The target was an IrrE N-terminal-like domain-containing protein from Brochothrix thermosphacta, possibly a single domain of it. Its binding site comprised two largely helical stretches and their adjoining loops.

Target sequence: MDKIKQTALNIITKFQTNDPLKIIECLNIIIVYDDLGNSLDGFLQQVDKHFIIHVNTRKPPCPSVIAHELGHYFLHQSINHFKVSKSSLFFPLEIEQEANQFASELLLTDDMLYSMLESFHPYSIQELASHFELPVHLIELKLATLSKDDYPL

Starting nanobody (VHH) sequence: QVQLQESGGGLVQPGGSLRLSCAASGSISRIFAMGWYRQTPGNQRELVATIGYRGKTNYADSLKGRFTISRENAENTVYLQMNSLKPEDTAIYYCKYKSLDRRLLLDDYWGQGTQVTVSS

Predicted starting complex, target first:
Amino acid sequence: MDKIKQTALNIITKFQTNDPLKIIECLNIIIVYDDLGNSLDGFLQQVDKHFIIHVNTRKPPCPSVIAHELGHYFLHQSINHFKVSKSSLFFPLEIEQEANQFASELLLTDDMLYSMLESFHPYSIQELASHFELPVHLIELKLATLSKDDYPL
Amino acid sequence: QVQLQESGGGLVQPGGSLRLSCAASGSISRIFAMGWYRQTPGNQRELVATIGYRGKTNYADSLKGRFTISRENAENTVYLQMNSLKPEDTAIYYCKYKSLDRRLLLDDYWGQGTQVTVSS
Repeated sequence: MDKIKQTALNIITKFQTNDPLKIIECLNIIIVYDDLGNSLDGFLQQVDKHFIIHVNTRKPPCPSVIAHELGHYFLHQSINHFKVSKSSLFFPLEIEQEANQFASELLLTDDMLYSMLESFHPYSIQELASHFELPVHLIELKLATLSKDDYPL
Repeated sequence: QVQLQESGGGLVQPGGSLRLSCAASGSISRIFAMGWYRQTPGNQRELVATIGYRGKTNYADSLKGRFTISRENAENTVYLQMNSLKPEDTAIYYCKYKSLDRRLLLDDYWGQGTQVTVSS
């Protein structure tokens, strides 16, 4: 099993939810809504022993932003960049991809996806994204992870 | 390519039984659902039964109790046990798989069909 998937499943079990807003409440993580410009969706910041997730008010609300920053919270606190800057800003692409994978595993569990796909309804990736209310790229990441887990080459 | 091989069709008297099978072979990654459809001349294919990855079954209302779908996980094989067959069950029976291919697309795969004929 992928380590990031295992981390997300452990978090879901520990908190009995995959809802990122409920998880941040349980962790006493502060959420702040800021104007972050045109590009940035959000970021994680540490001030002393407190954690703050900033969410961009210029963008439509999306739980995936909070789930992404939770990925940084659970996976990336020990990285030198974060230890120095106390921020998830300007993480390299590889670290951002890990946070995206965490978000996809938290928000879209294997059980949720299999329950949807057990029928013969011909869902497109766009229809899956609409149904789960997730960005298309998180659906694509989830499907790619499933293909690698059990697919012999 | 995924190849589906159906068997078990044929001629049977009313009240009799048949067991259809369909095996998937070839380059197939993950099967999310398997099922059976049937078609009479001049009509669209109609759902008979489905079975999901976790074994959840679904049946057309009119067939409930007479037909049983099952799967053999190790061999990617789906079965349809048909009991108490009636002349109106005469049709071509098609198996269908839903799977993820190597391009991360959700594809439906159809079998060639097997004839079931119920006659007195």

All structures and outcomes were computed predictions, assessed at the interface, rather than measurements. Numbering runs sequentially along each chain instead of following an antibody scheme, and residues are the binder's unless labelled as the target's. Each variant was built on and compared with the baseline, the best design up to that point.

Variant F32D+Y53T was expected to reduce affinity and was dropped. F32 in CDR1 had rested against target Y114 and L117, and Y53 in CDR2 against target Y114. No reliable pose emerged, perhaps because a carboxylate and a small polar side chain covered this hydrophobic surface poorly.

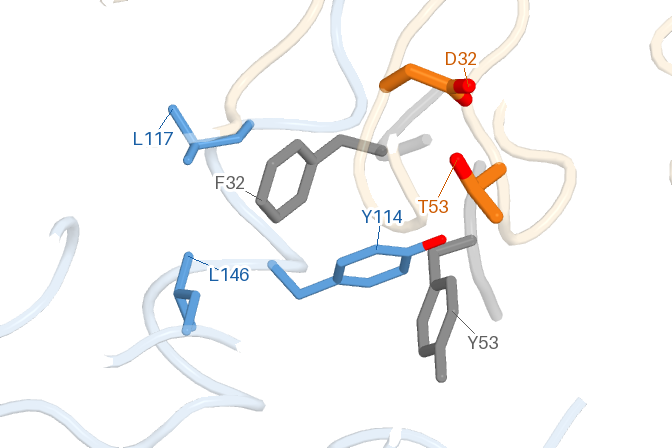
F32D+Y53T beside target Y114, L117 and L146, with old side chains gray, new ones orange and target residues blue. Throughout, dashed lines are the polar contacts of just the one model drawn; the text goes by what most predictions agree on, which may be fewer bonds.

F32A+A33H was less likely to bind, by the model. Alanine removed the ring lying on target Y114 and L117, while histidine added polar bulk where A33 had met target E118 and F120. Either edit could have caused the uncertain placement that followed.

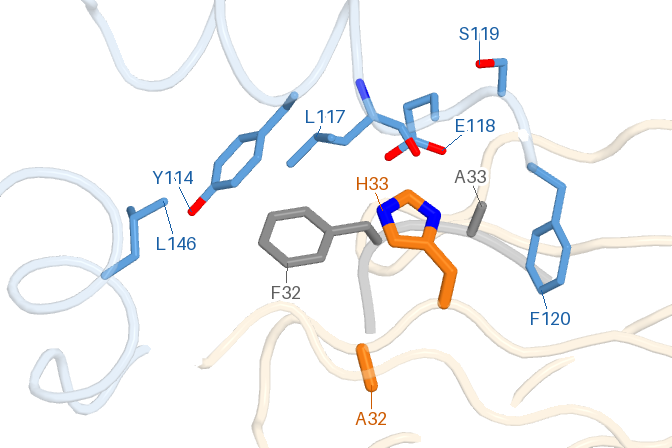
F32A+A33H near target Y114, L117, E118 and F120.

R54H+S99A was expected to enhance affinity greatly and became the baseline. In CDR2, R54 had hydrogen-bonded to target S115, whereas H54 only grazed that area. Position 99 in CDR3 made no lasting contact before or after. R30 in CDR1 gained hydrogen bonds to the backbone of target L146 and D149, while Y37 left target F120 and K98 lost its bond to target S119. The edited residues' own contacts did not explain the gain.

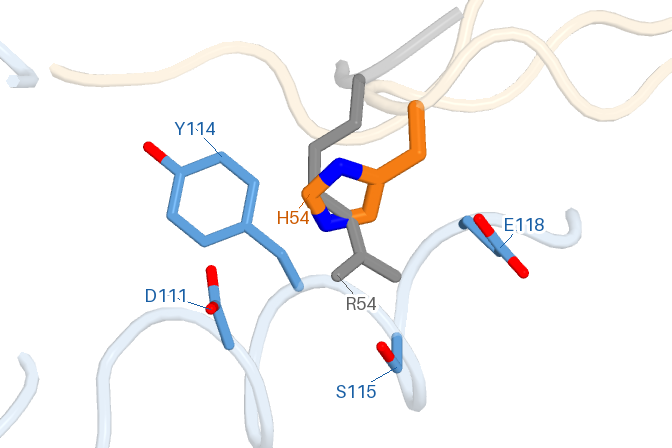
R54H facing target D111, Y114, S115 and E118.

With G52N+L100G, the model judged binding far less likely and gave no dependable pose. G52 in CDR2 had skimmed target E118, and L100 in CDR3 had leaned on target L143. Asparagine may have crowded a tight spot, while glycine removed a hydrophobic contact.

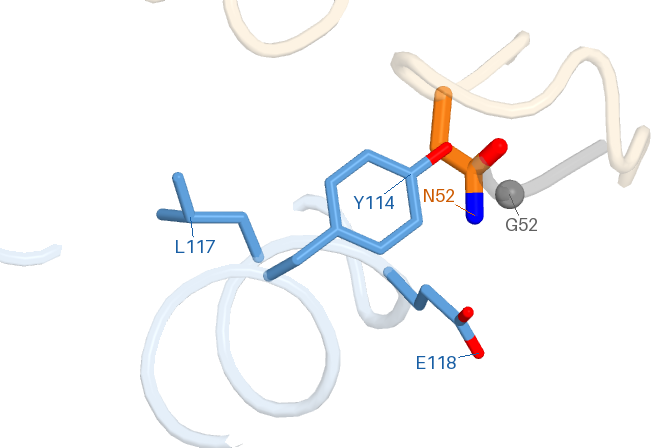
G52N near target Y114, L117 and E118.

F32H+L106F was expected to reduce affinity sharply. Both F32 and the CDR3 residue L106 had touched target L117, and the variant could not be placed reliably. A more polar ring on one side of that leucine, or a bulkier residue on the other, may have spoiled the fit.

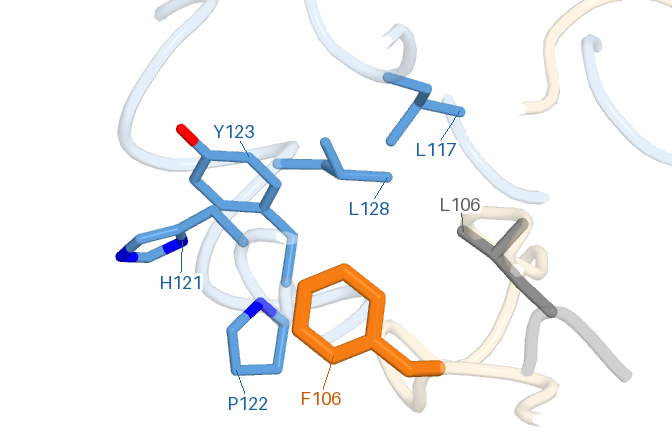
L106F laid onto the earlier design's pose, near target L117, H121, P122 and Y123.

S29Y+F32K made binding much less likely in the model, leaving the pose unresolved. S29 in CDR1 had hydrogen-bonded to target S147, a bond that tyrosine was probably too long to preserve. Lysine brought a charge to the position facing target Y114 and L117.

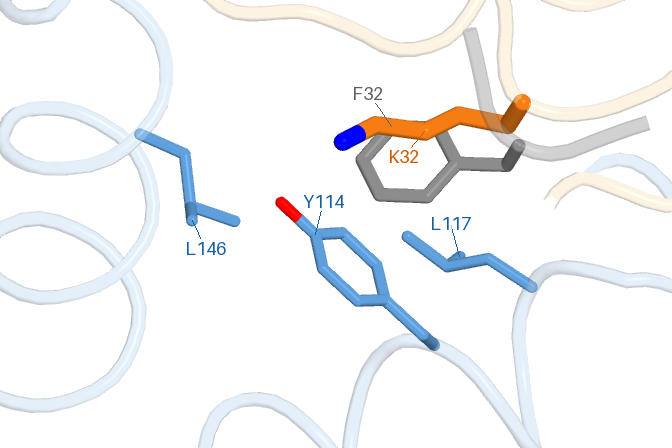
F32K beside target Y114, L117 and L146.

For R30K+G52L, a large reduction in affinity was expected, and no trustworthy pose was found. Lysine may have been unable to bridge the backbone of target L146 and D149 as arginine's branched tip had. Leucine may also have lacked room beside target E118.

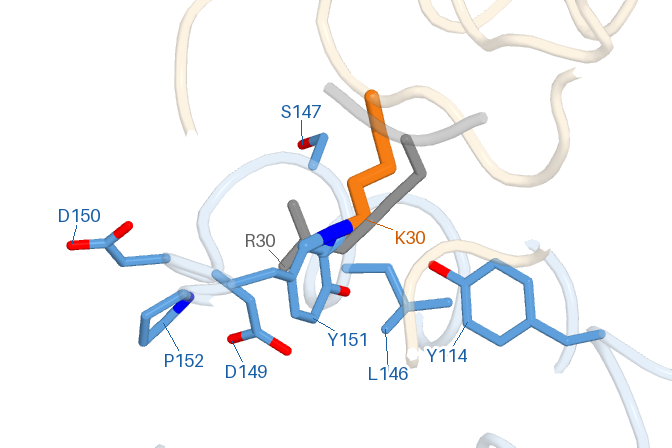
R30K near target L146, D149, D150 and P152.

R30I+Y53R was less likely to bind, according to the model. I30 touched target L146 and S147, but its side chain could not supply arginine's hydrogen bonds. R53 stayed against target Y114, adding a hydrogen bond to it and a salt bridge to target D150. These additions apparently did not offset the losses, which included S29's packing against target S147.

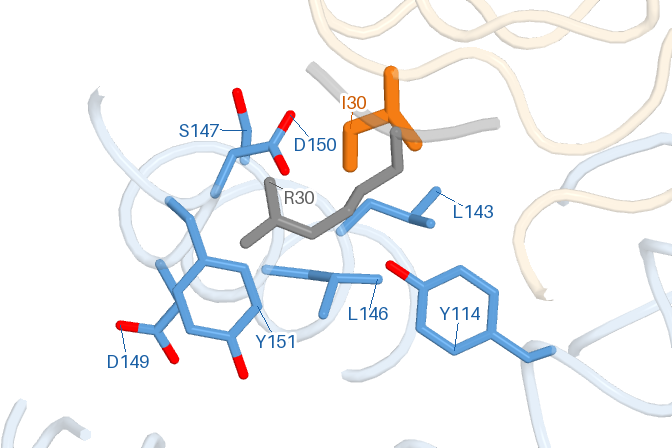
R30I beside target L146, S147 and D149.

A33I+H54R was expected to enhance affinity and was carried forward, with S99A retained. I33 kept alanine's contacts with target E118 and F120 and also reached target S119. The restored R54 replaced histidine's glancing contacts with a salt bridge to target D111, and the backbones of residues 53 and 54 hydrogen-bonded to target E118. Framework Y37 regained target F120. Fuller packing and charge pairing were both plausible contributors.

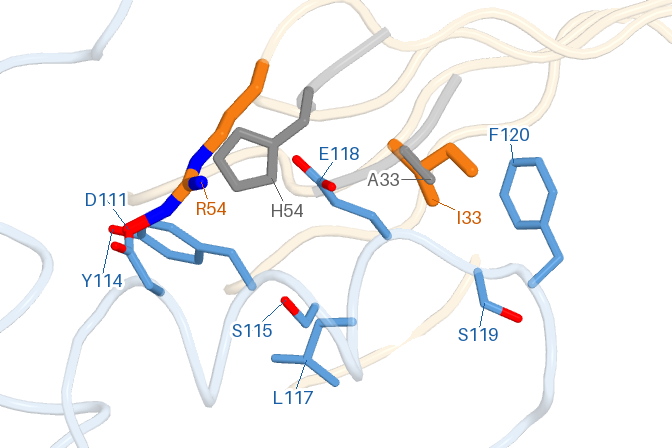
A33I+H54R with target D111, E118, S119 and F120.

I33D+Y53R left the nanobody far less likely to bind, by the model, and without a settled pose. I33 had covered target E118 through F120, and Y53 had lain against target Y114 and P152. Both edits put charges at packing positions, and aspartate may also have been repelled by target E118.

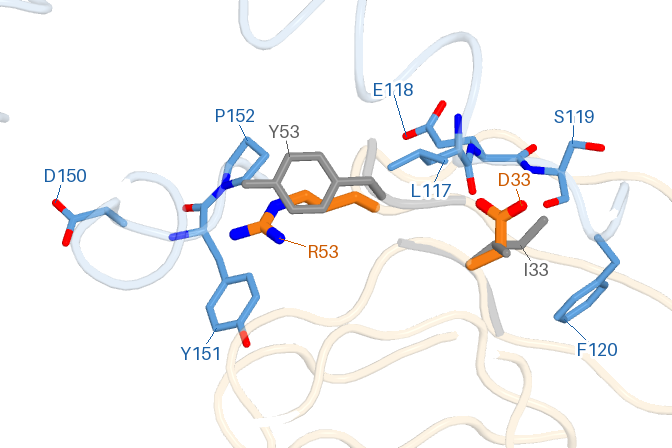
I33D+Y53R laid onto the earlier design's pose, near target E118, F120 and P152.

F32I+L100F was expected to reduce affinity substantially. I32 kept target Y114 and L117 but traded target L146 for E118, and F100 met target S147 instead of L143. L104 lost target A144, among other losses, although K98 gained hydrogen bonds to the target backbone. Since both edits preserved hydrophobicity, side-chain shape probably mattered.

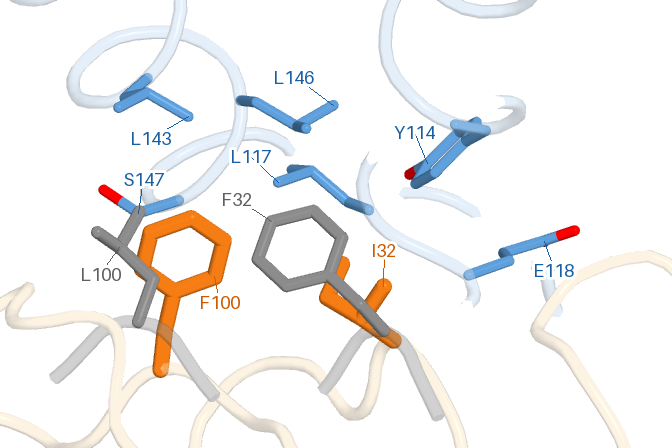
F32I+L100F with target Y114, L117, L143 and S147.

The model rated Y53I+K98F much less likely to bind. K98 in CDR3 had lain along target L117 and F120 and hydrogen-bonded to the backbone of target H121. Phenylalanine, lacking a side-chain donor, touched only target P122. The pose shifted, I53 retained only target Y114, and both I33 and Y37 came away from target F120.

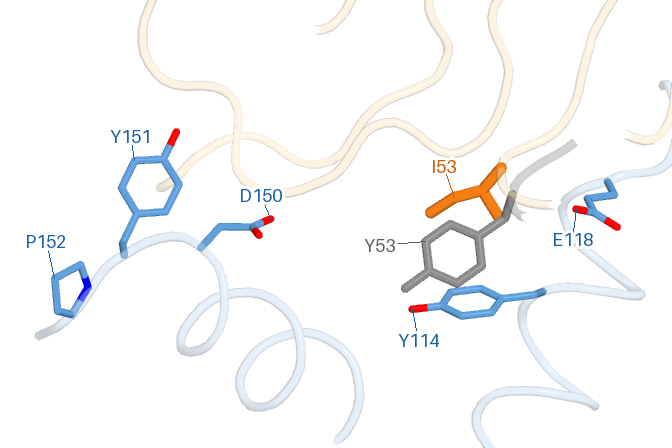
Y53I near target Y114, E118 and P152.

Y53I+R102G was expected to enhance affinity and became the baseline. I53 preserved tyrosine's contacts with target Y114 and P152 and its backbone hydrogen bond, while adding packing against target E118 and Y151. The I31 backbone gained a bond to target Y151, though some other CDR1 contacts lapsed. Position 102 in CDR3 had no persistent contact either way, so any effect was presumably indirect. Neither edit was isolated, but the result pointed to K98F as the likelier liability in the preceding variant.

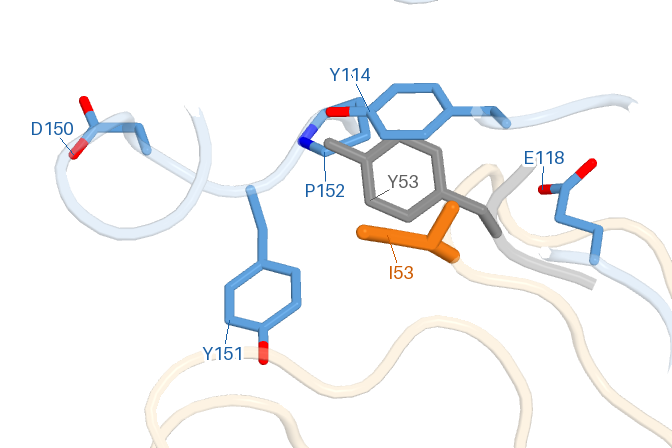
Y53I beside target Y114, E118, Y151 and P152.

A steep fall in affinity was expected for L100Q+D108P, both in CDR3. Q100 exchanged leucine's packing against target L143 for a hydrogen bond to that residue's backbone and contact with target S147. P108 settled against target F120, which aspartate had only brushed. Despite further new contacts, L104 lost target A144. Weaker hydrophobic packing or a loop strained by proline could have outweighed the gains.

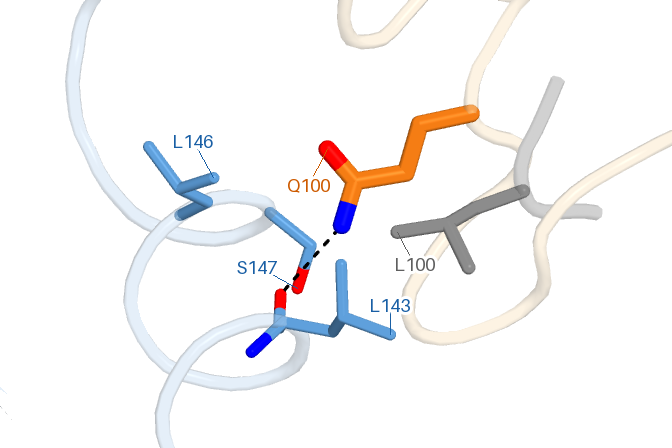
L100Q near target L143, L146 and S147.

F32L+I33N was far less likely to bind in the model, which found no convincing placement. Leucine removed the aromatic face from target Y114 and L117, and asparagine put a polar amide where isoleucine had met target F120. Either may have loosened CDR1's fit.

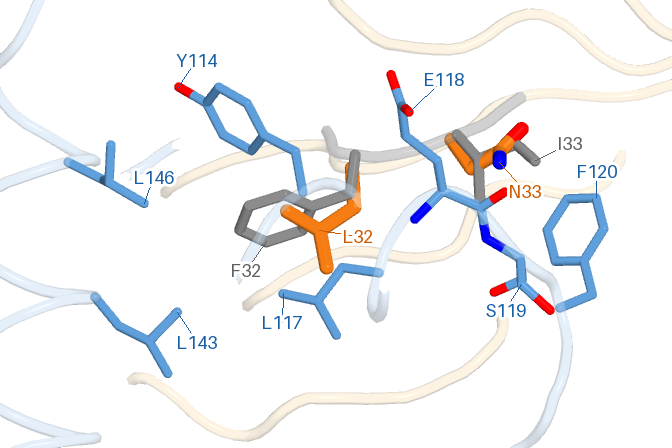
F32L+I33N laid onto the earlier design's pose, near target Y114, L117 and F120.

G35T+I53L was expected to reduce affinity markedly, and its pose was uncertain. G35 in CDR1 had sat at the edge of target F120, where threonine may not have fitted. Leucine, branching differently from isoleucine, may have matched target Y114, Y151 and P152 less well.

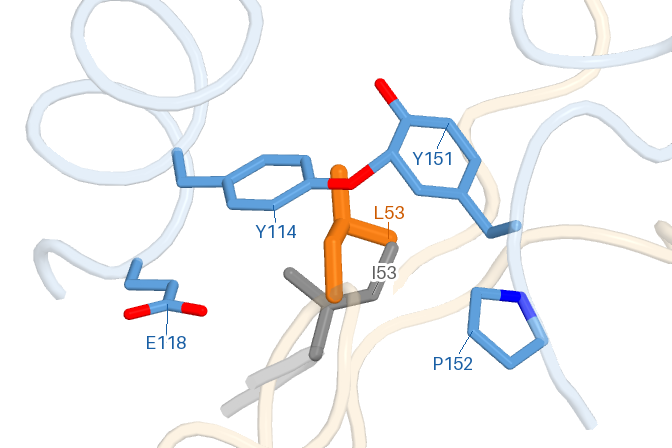
I53L among target Y114, E118, Y151 and P152.

With G52D+R54Q, modelled binding became much less likely, and no clear pose remained. R54 had formed salt bridges with target D111 and E118 and a hydrogen bond with target S115. Removing its positive charge while adding a negative one nearby probably disfavored this acidic patch.

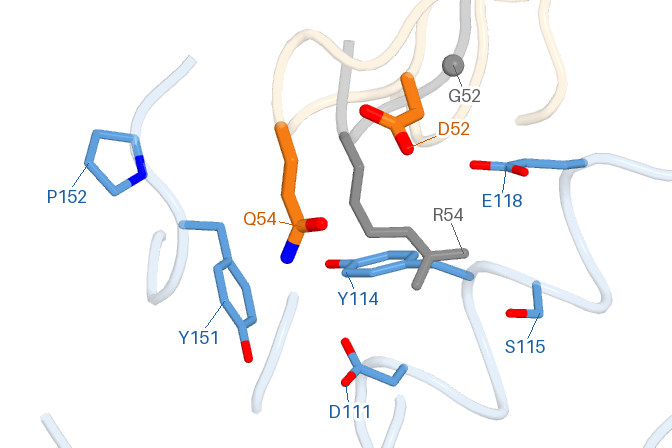
G52D+R54Q facing target D111, S115 and E118.

The best design overall carried A33I+Y53I+S99A+R102G and was, by the model, far more likely to bind than the starting nanobody, with a confidently predicted interface.

Final sequence: QVQLQESGGGLVQPGGSLRLSCAASGSISRIFIMGWYRQTPGNQRELVATIGIRGKTNYADSLKGRFTISRENAENTVYLQMNSLKPEDTAIYYCKYKALDGRLLLDDYWGQGTQVTVSS

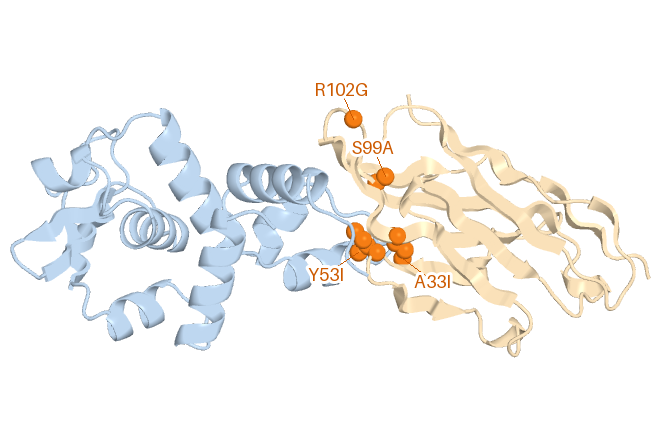
The final complex, with the target pale blue, the binder pale orange and side chains that differ from the start as orange spheres.

The predictions favored a closely fitted hydrophobic core: phenylalanine at 32 against target Y114 and L117, isoleucine at 33 against target F120, isoleucine at 53 against target Y114, Y151 and P152, and leucines at 100 and 104 against target L143 and A144. Around it they favored long, positively charged hydrogen-bond donors, with R30 and K98 reaching the target backbone and R54 pairing with target D111 and E118, although histidine at 54 also appeared in an improved design. Alanine at 99 and glycine at 102 accompanied gains without holding the target themselves.

Because edits came in pairs, individual preferences remained inferences. The predictions argued against replacing F32, placing polar or charged residues at 33, adding side chains at G35 or G52, altering L100, or giving up the side-chain hydrogen bonds of R30 and K98.